A nanobody interface on a Bacillaceae DUF3892 domain-containing protein

The surface that the nanobody covered on its target, a DUF3892 domain-containing protein from Bacillaceae, consisted of a helix bearing both charged and hydrophobic side chains, together with neighboring strand and loop residues. All complexes described here were computer models, and every binding outcome was predicted from them rather than measured.

Target sequence: MEQEELVAIHKNNSGEIISFQTSSGRIISYRKALLEASTGTISGVNINEGANGTNSLVSADGSGFEQYPDIY

Starting nanobody: DVQLVESGGGLVQPGGSLRLSCAASGFTFSTIFTGWFRQAPGKEREFIGGIELGSGRLYYAVSVKGRFTISRDNSKNTLYLQMNSLRPEDTAVYYCAAIEDNPDNPYALLTYWGQGTLVTVSS

Co-folded model of the target and the binder:
Amino acid sequence: MEQEELVAIHKNNSGEIISFQTSSGRIISYRKALLEASTGTISGVNINEGANGTNSLVSADGSGFEQYPDIY
Amino acid sequence: DVQLVESGGGLVQPGGSLRLSCAASGFTFSTIFTGWFRQAPGKEREFIGGIELGSGRLYYAVSVKGRFTISRDNSKNTLYLQMNSLRPEDTAVYYCAAIEDNPDNPYALLTYWGQGTLVTVSS
Repeated sequence: MEQEELVAIHKNNSGEIISFQTSSGRIISYRKALLEASTGTISGVNINEGANGTNSLVSADGSGFEQYPDIY
Repeated sequence: DVQLVESGGGLVQPGGSLRLSCAASGFTFSTIFTGWFRQAPGKEREFIGGIELGSGRLYYAVSVKGRFTISRDNSKNTLYLQMNSLRPEDTAVYYCAAIEDNPDNPYALLTYWGQGTLVTVSS
């Protein structure tokens, strides 16, 4: 299975990131992106471990995703 | 509470086969994924393969594709890993895992781990 990268974001009306576009053109939810980062399908990201083992997604360089282009 | 218990590890010769089992309990509607990871001495934990529960979609790491097969017996709540064509580099502690979404934080997932079962592939 080839690895993909995240290339764009979509935010809700509150400014929260709710979905991503992958390098192959897929539009996936934040949860799907977390799962695919865990399985190695998506590269170039880290999973930030929060309290009680809760995980969230961050860019590998630590810069955050807000600087990514919007999907729409 | 989610509880995961692995079994089936052992010593096997290169080229051999071994089947691991993961007895699971406590899955809820929030449990979205179950699968296998492994950790060899001195290495980071590596994803092996798993199943997304809502869709039934199977995932496999490139390193094991074609050699390892994931299956699940829903009636016994048991996840299996069939390992064929085993190599010395497959030697590791194999962990069963389950992933829940977090209703209080839709941007995060919670992972549960078993205690692990050792697989040694050696002549």

In the starting model, binder Phe33, Phe47 and Tyr59 gathered around target Thr39, while binder Glu52 and Asp101 formed salt bridges with target Lys32 and Arg31, respectively. The binder's CDR3 loop also reached target Glu16 and Asn55. Each variant was compared with the baseline, the best design up to that point.

The variant Y107T with L109V was disfavored by the calculation. Binder Tyr107 had hydrogen-bonded to target Glu16 and rested against Ile17, Ile18 and Tyr30, while binder Leu109 lay on target Leu34. Shorter, branched side chains may have covered these surfaces poorly, although the variant could not be placed reliably.

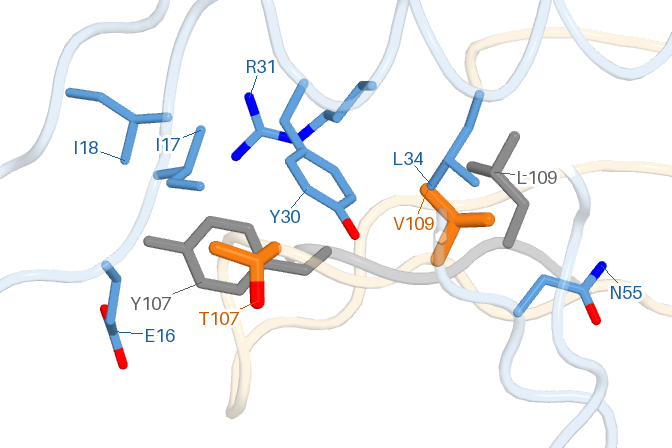
Y107T and L109V near target Glu16, Tyr30 and Leu34, with old side chains in gray, new ones in orange and target residues in blue. In every panel, a dashed line is a polar contact in that particular model; only those that persist from model to model count as bonds in the text.

Combining F29S with Y107N was also disfavored, and the binding geometry was uncertain. Binder Phe29 had no persistent target contact, so losing the aromatic packing of Tyr107 was the likelier cause.

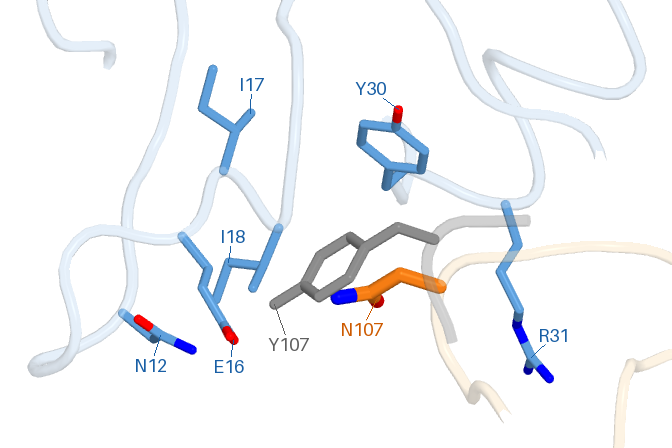
Y107N beside target Glu16, Ile18 and Tyr30.

P106E and A108N together were disfavored. Binder Pro106 had only grazed target Arg31, and binder Ala108 target Leu34, Thr54 and Asn55. No dependable complex emerged; removing a proline and enlarging an alanine may have disturbed the shape of CDR3.

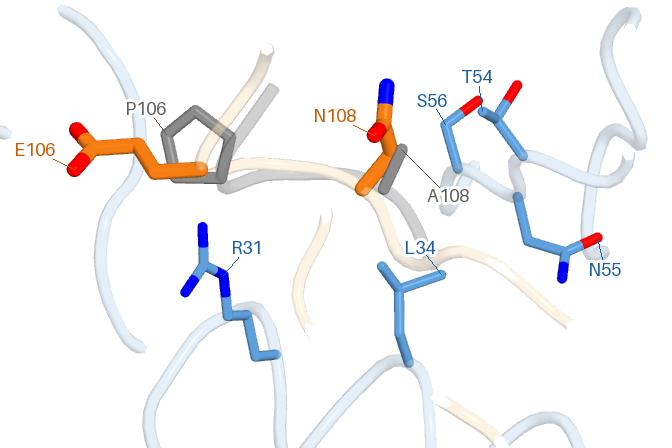
P106E and A108N near target Arg31, Leu34 and Asn55.

For F33N with N105S, the calculation again favored the baseline. Binder Phe33 had covered target Leu35 and Thr39, whereas binder Asn105 made no lasting contact. A small polar amide probably suited this largely nonpolar patch less well than a ring, though its position was uncertain.

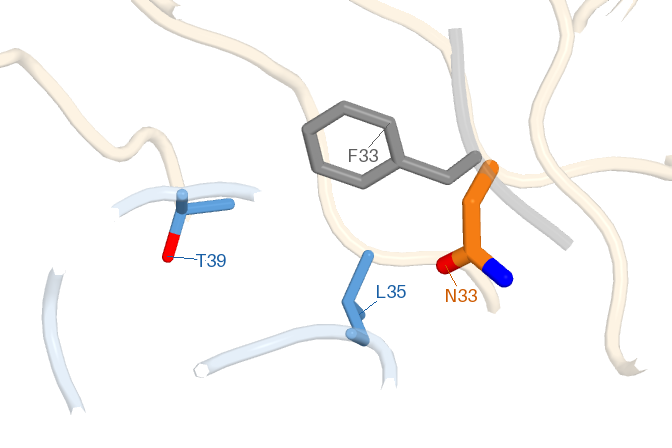
F33N, superimposed on the baseline pose, with target Leu35 and Thr39.

The mutations E52T and L109H were disfavored and left the binding mode unresolved. Threonine could not preserve the salt bridge from binder Glu52 to target Lys32, and histidine replaced the leucine lying against target Leu34 with a more polar ring. Either could have been responsible.

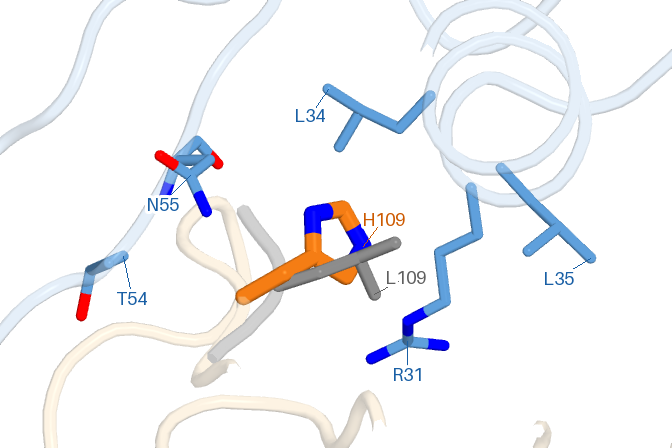
L109H, overlaid on the baseline pose, near target Leu34 and Asn55.

T34M with T111V was likewise disfavored. Binder Thr34 had no stable contact with the target, and binder Thr111 merely brushed target Gly53 and Asn55. These contacts did not explain the result, and the new model was too uncertain to help.

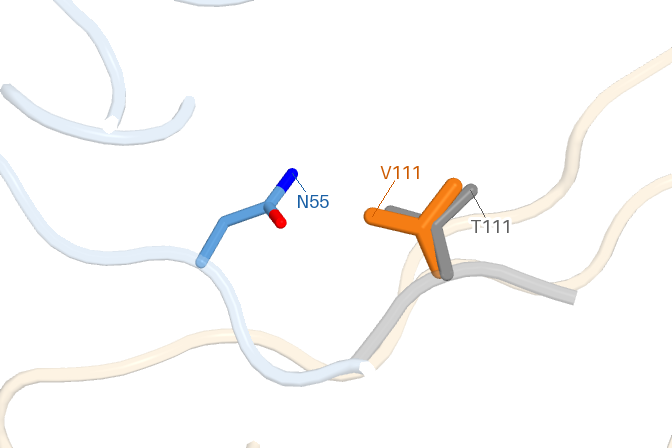
T111V beside target Asn55.

Pairing D101S with Y107V was disfavored, with no trustworthy placement. The mutations removed both the charge that paired with target Arg31 and the phenol that spanned target Glu16 and Tyr30, plausibly loosening CDR3 at both sites.

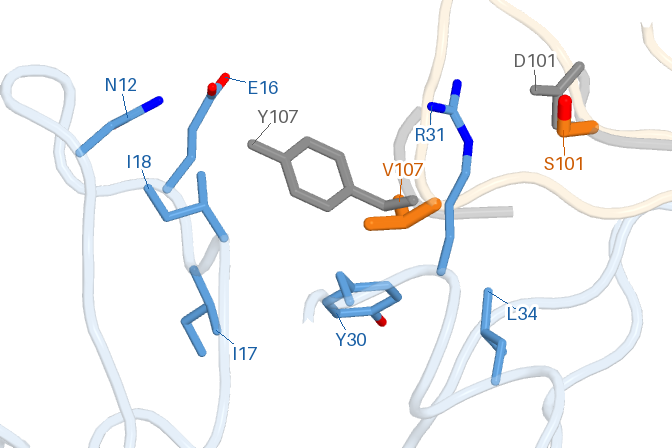
D101S and Y107V, superimposed on the baseline pose, near target Glu16, Tyr30 and Arg31.

N102P with L109N was favored by the calculation and became the baseline. Binder Asn109 kept leucine's packing against target Leu34 and its backbone-to-backbone hydrogen bond with target Asn55, while its amide added a hydrogen bond to that same asparagine. Binder position 102, previously just touching target Arg31, now bonded to it through the backbone, perhaps because proline restrained the loop. Elsewhere, binder Asn105 gained a backbone hydrogen bond to target Arg31, and binder Ile32 settled against target Leu35. The gain came even though binder Asp101 lost its salt bridge and binder Tyr107 its packing against target Ile17.

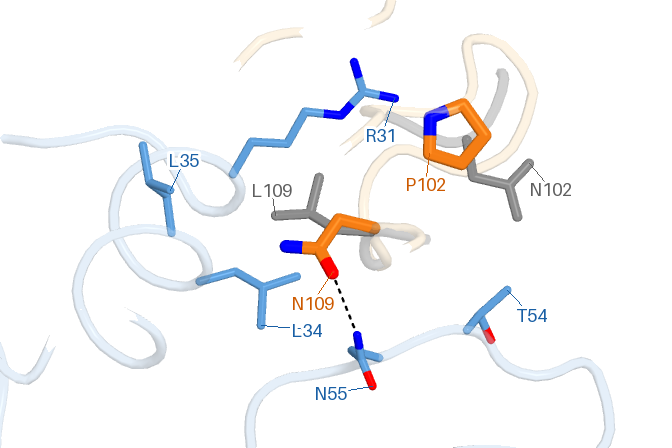
N102P and L109N with target Arg31, Leu34 and Asn55.

Against this baseline, I99R with N109D was strongly disfavored and gave no credible complex. Binder Ile99 had lightly touched target Leu35, a poor neighbor for a charged arginine. Aspartate resembles asparagine in shape, but its side chain cannot donate a hydrogen bond, which may have mattered at target Asn55.

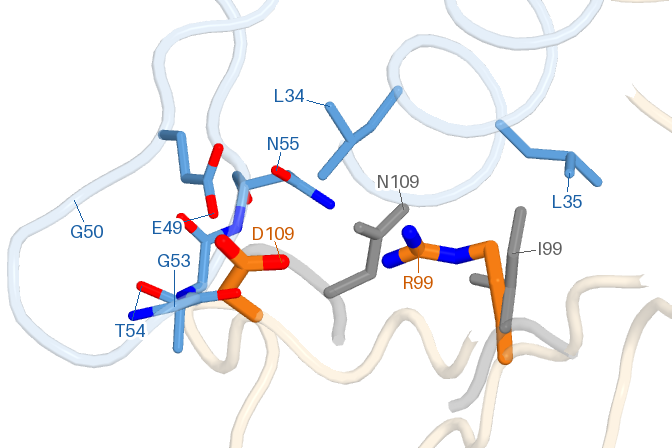
I99R and N109D, overlaid on the baseline pose, near target Leu34, Leu35 and Asn55.

F33L with the reversion N109L was heavily disfavored. The binder gave up its amide at target Asn55 and its aromatic ring on target Leu35 and Thr39. Neither leucine could be located with confidence, and both losses may have contributed.

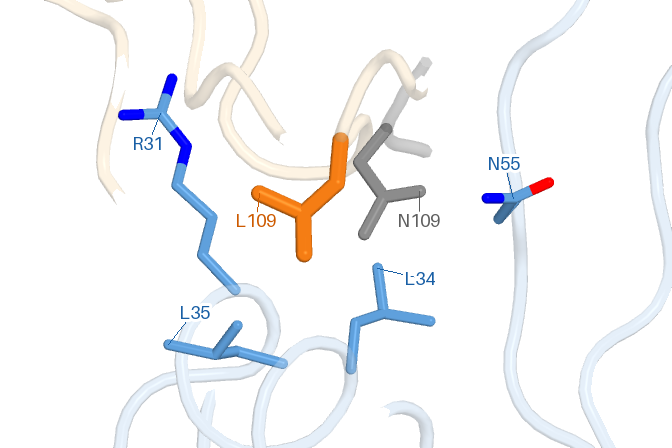
N109L near target Leu34 and Asn55.

The variant carrying D101Q and L110Y was disfavored by a wide margin. Binder Asp101 had rested against target Arg31, and binder Leu110 against target Thr54. Neutralizing the first may have reduced charge attraction, and enlarging the second may have caused crowding, but the model was inconclusive.

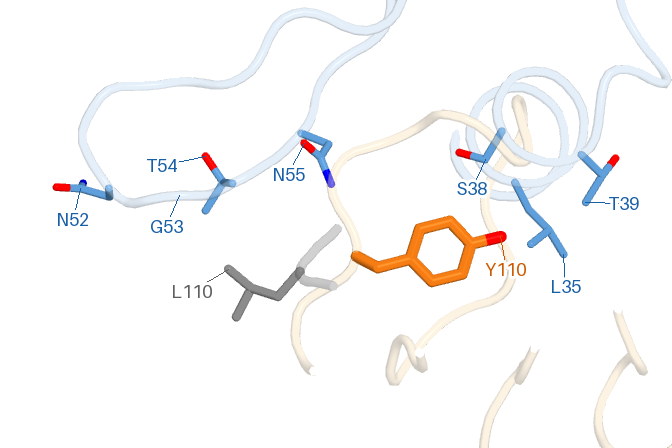
L110Y, superimposed on the baseline pose, near target Gly53, Thr54 and Asn55.

Y59T together with P106E was strongly disfavored, and its orientation on the target was unclear. Binder Tyr59 had hydrogen-bonded to target Lys32 and Glu36 and leaned on Thr39, a span probably beyond threonine. Binder Pro106 had only skimmed target Tyr30 and Arg31, though it may have supported the loop.

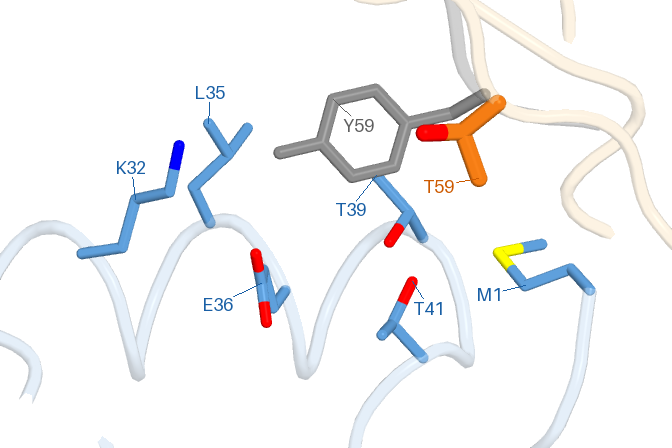
Y59T, overlaid on the baseline pose, with target Lys32, Glu36 and Thr39.

With D101Y and N109H, the calculation greatly favored the baseline. Rings replaced the compact binder side chains at target Arg31 and Asn55. They may have fitted poorly or lacked suitable polar geometry, but their contacts could not be established.

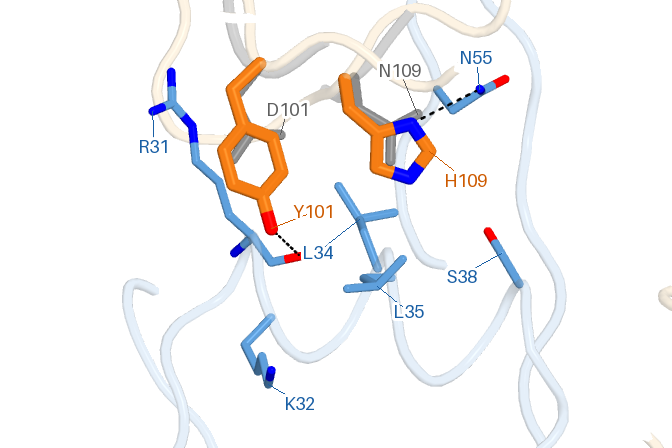
D101Y and N109H near target Arg31, Leu34 and Asn55.

N105S with N109L was also sharply disfavored and yielded no reliable arrangement. Binder Asn105 had bonded to target Arg31 through its backbone, which serine could in principle still do. The missing side-chain bond from binder position 109 to target Asn55 was therefore the more direct explanation.

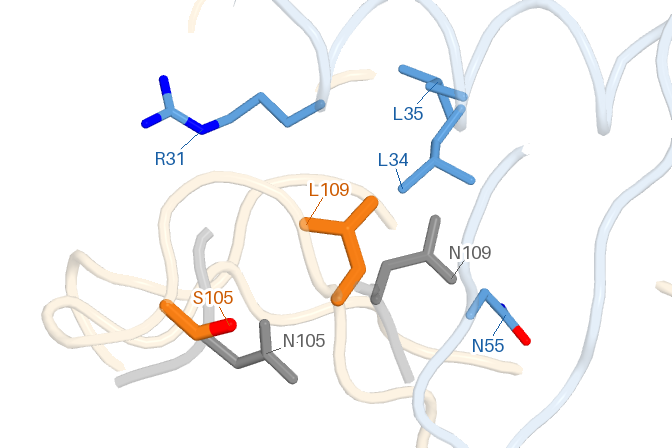
N105S and N109L with target Arg31, Leu34 and Asn55.

The combination of T34V and N109L was strongly disfavored, again without a well-defined complex. Because binder Thr34 made no sustained target contact, this too pointed to the loss of binder Asn109, although an effect of valine within the nanobody could not be excluded.

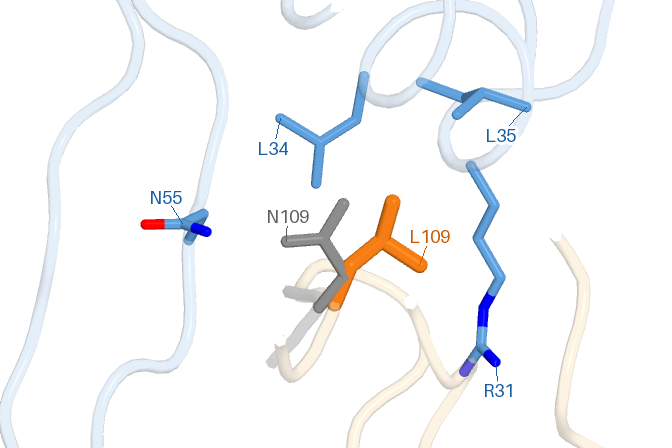
N109L beside target Leu34, Leu35 and Asn55.

D101E with Y107L was favored, and both mutations were carried forward. Binder Glu101 kept the packing against target Arg31 and restored the salt bridge, presumably through its longer reach. Binder Leu107 gave up tyrosine's hydrogen bond to target Glu16 but lay against target Glu16, Tyr30 and now Ile18, suggesting that a nonpolar fit could suffice there. Elsewhere, binder Arg57 lost both its salt bridge to target Glu36 and its proximity to the like-charged target Arg26, and binder Tyr59 lost its hydrogen bond to target Lys32.

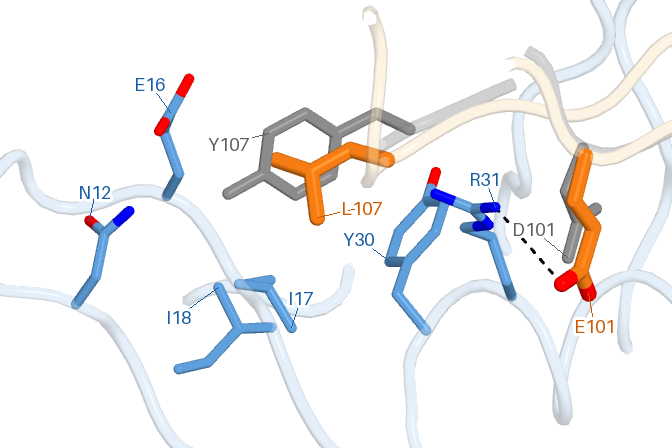
D101E and Y107L with target Glu16, Ile18, Tyr30 and Arg31.

Adding F29S and N105L was favored in turn and set a new baseline. Binder position 29 had no consistent target contact before or after. Binder Asn105 had by then retained only a glancing contact with target Arg31, whereas Leu105 formed a backbone hydrogen bond to it. Any benefit from leucine may thus have come through loop conformation, though the mutations were not tested separately.

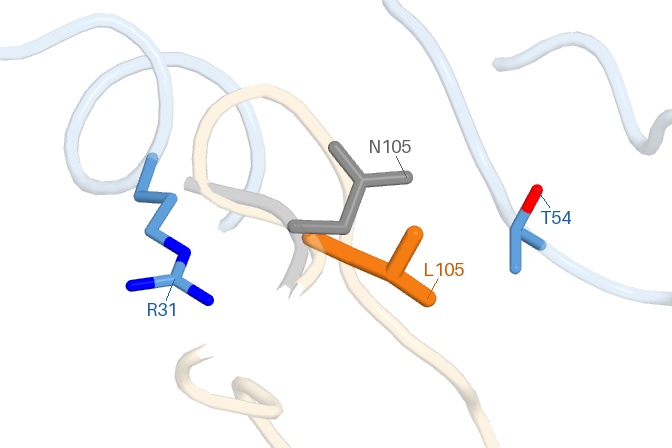
N105L near target Arg31 and Thr54.

The reversions E101D and N109L were strongly disfavored. They shortened the binder side chain lying on target Arg31 and removed the amide bonded to target Asn55. The new contacts were indeterminate, but the outcome matched every other return to leucine at binder position 109.

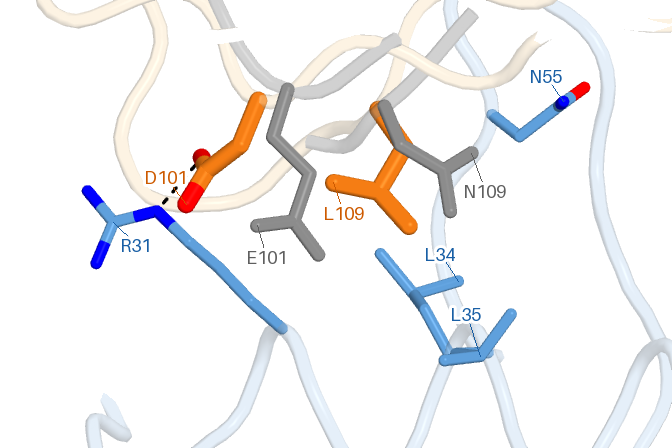
E101D and N109L with target Arg31, Leu34 and Asn55.

The best design overall carried F29S, D101E, N102P, N105L, Y107L and L109N. The calculation strongly favored it over the starting nanobody and predicted its interface with confidence.

Final nanobody: DVQLVESGGGLVQPGGSLRLSCAASGFTSSTIFTGWFRQAPGKEREFIGGIELGSGRLYYAVSVKGRFTISRDNSKNTLYLQMNSLRPEDTAVYYCAAIEEPPDLPLANLTYWGQGTLVTVSS

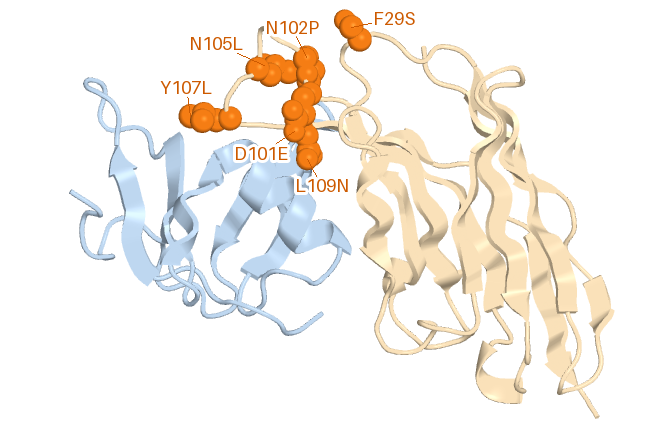
The final complex, with the target in pale blue, the binder in pale orange and side chains that differ from the start as orange spheres.

Taken together, the predictions favored a binder whose CDR3 engaged target Arg31 and Asn55. In the final model, target Arg31 hydrogen-bonded to the backbone of binder Pro102, Leu105, Pro106 and Ala108, suggesting that loop shape mattered there. Binder Glu101 lay against this arginine, although its salt bridge did not persist. Target Asn55 bonded to the small polar binder residues Asn109 and Thr111, while leucines at binder positions 107 and 110 covered target Ile18 and Tyr30, and target Thr54, respectively. Along the helix, the favored design retained aromatic binder residues at 33, 47 and 59 around target Thr39, binder Ile32 on target Leu35, and an acid at binder position 52 facing target Lys32.

The predictions argued most consistently against replacing binder Asn109, whether with leucine, histidine or aspartate. They also disfavored variants that put threonine, asparagine or valine at binder position 107, removed the acid at 52 or 101, removed the ring at 33 or 59, or exchanged Pro106 for glutamate. Because every variant contained a pair of mutations, these preferences for individual positions remained inferences.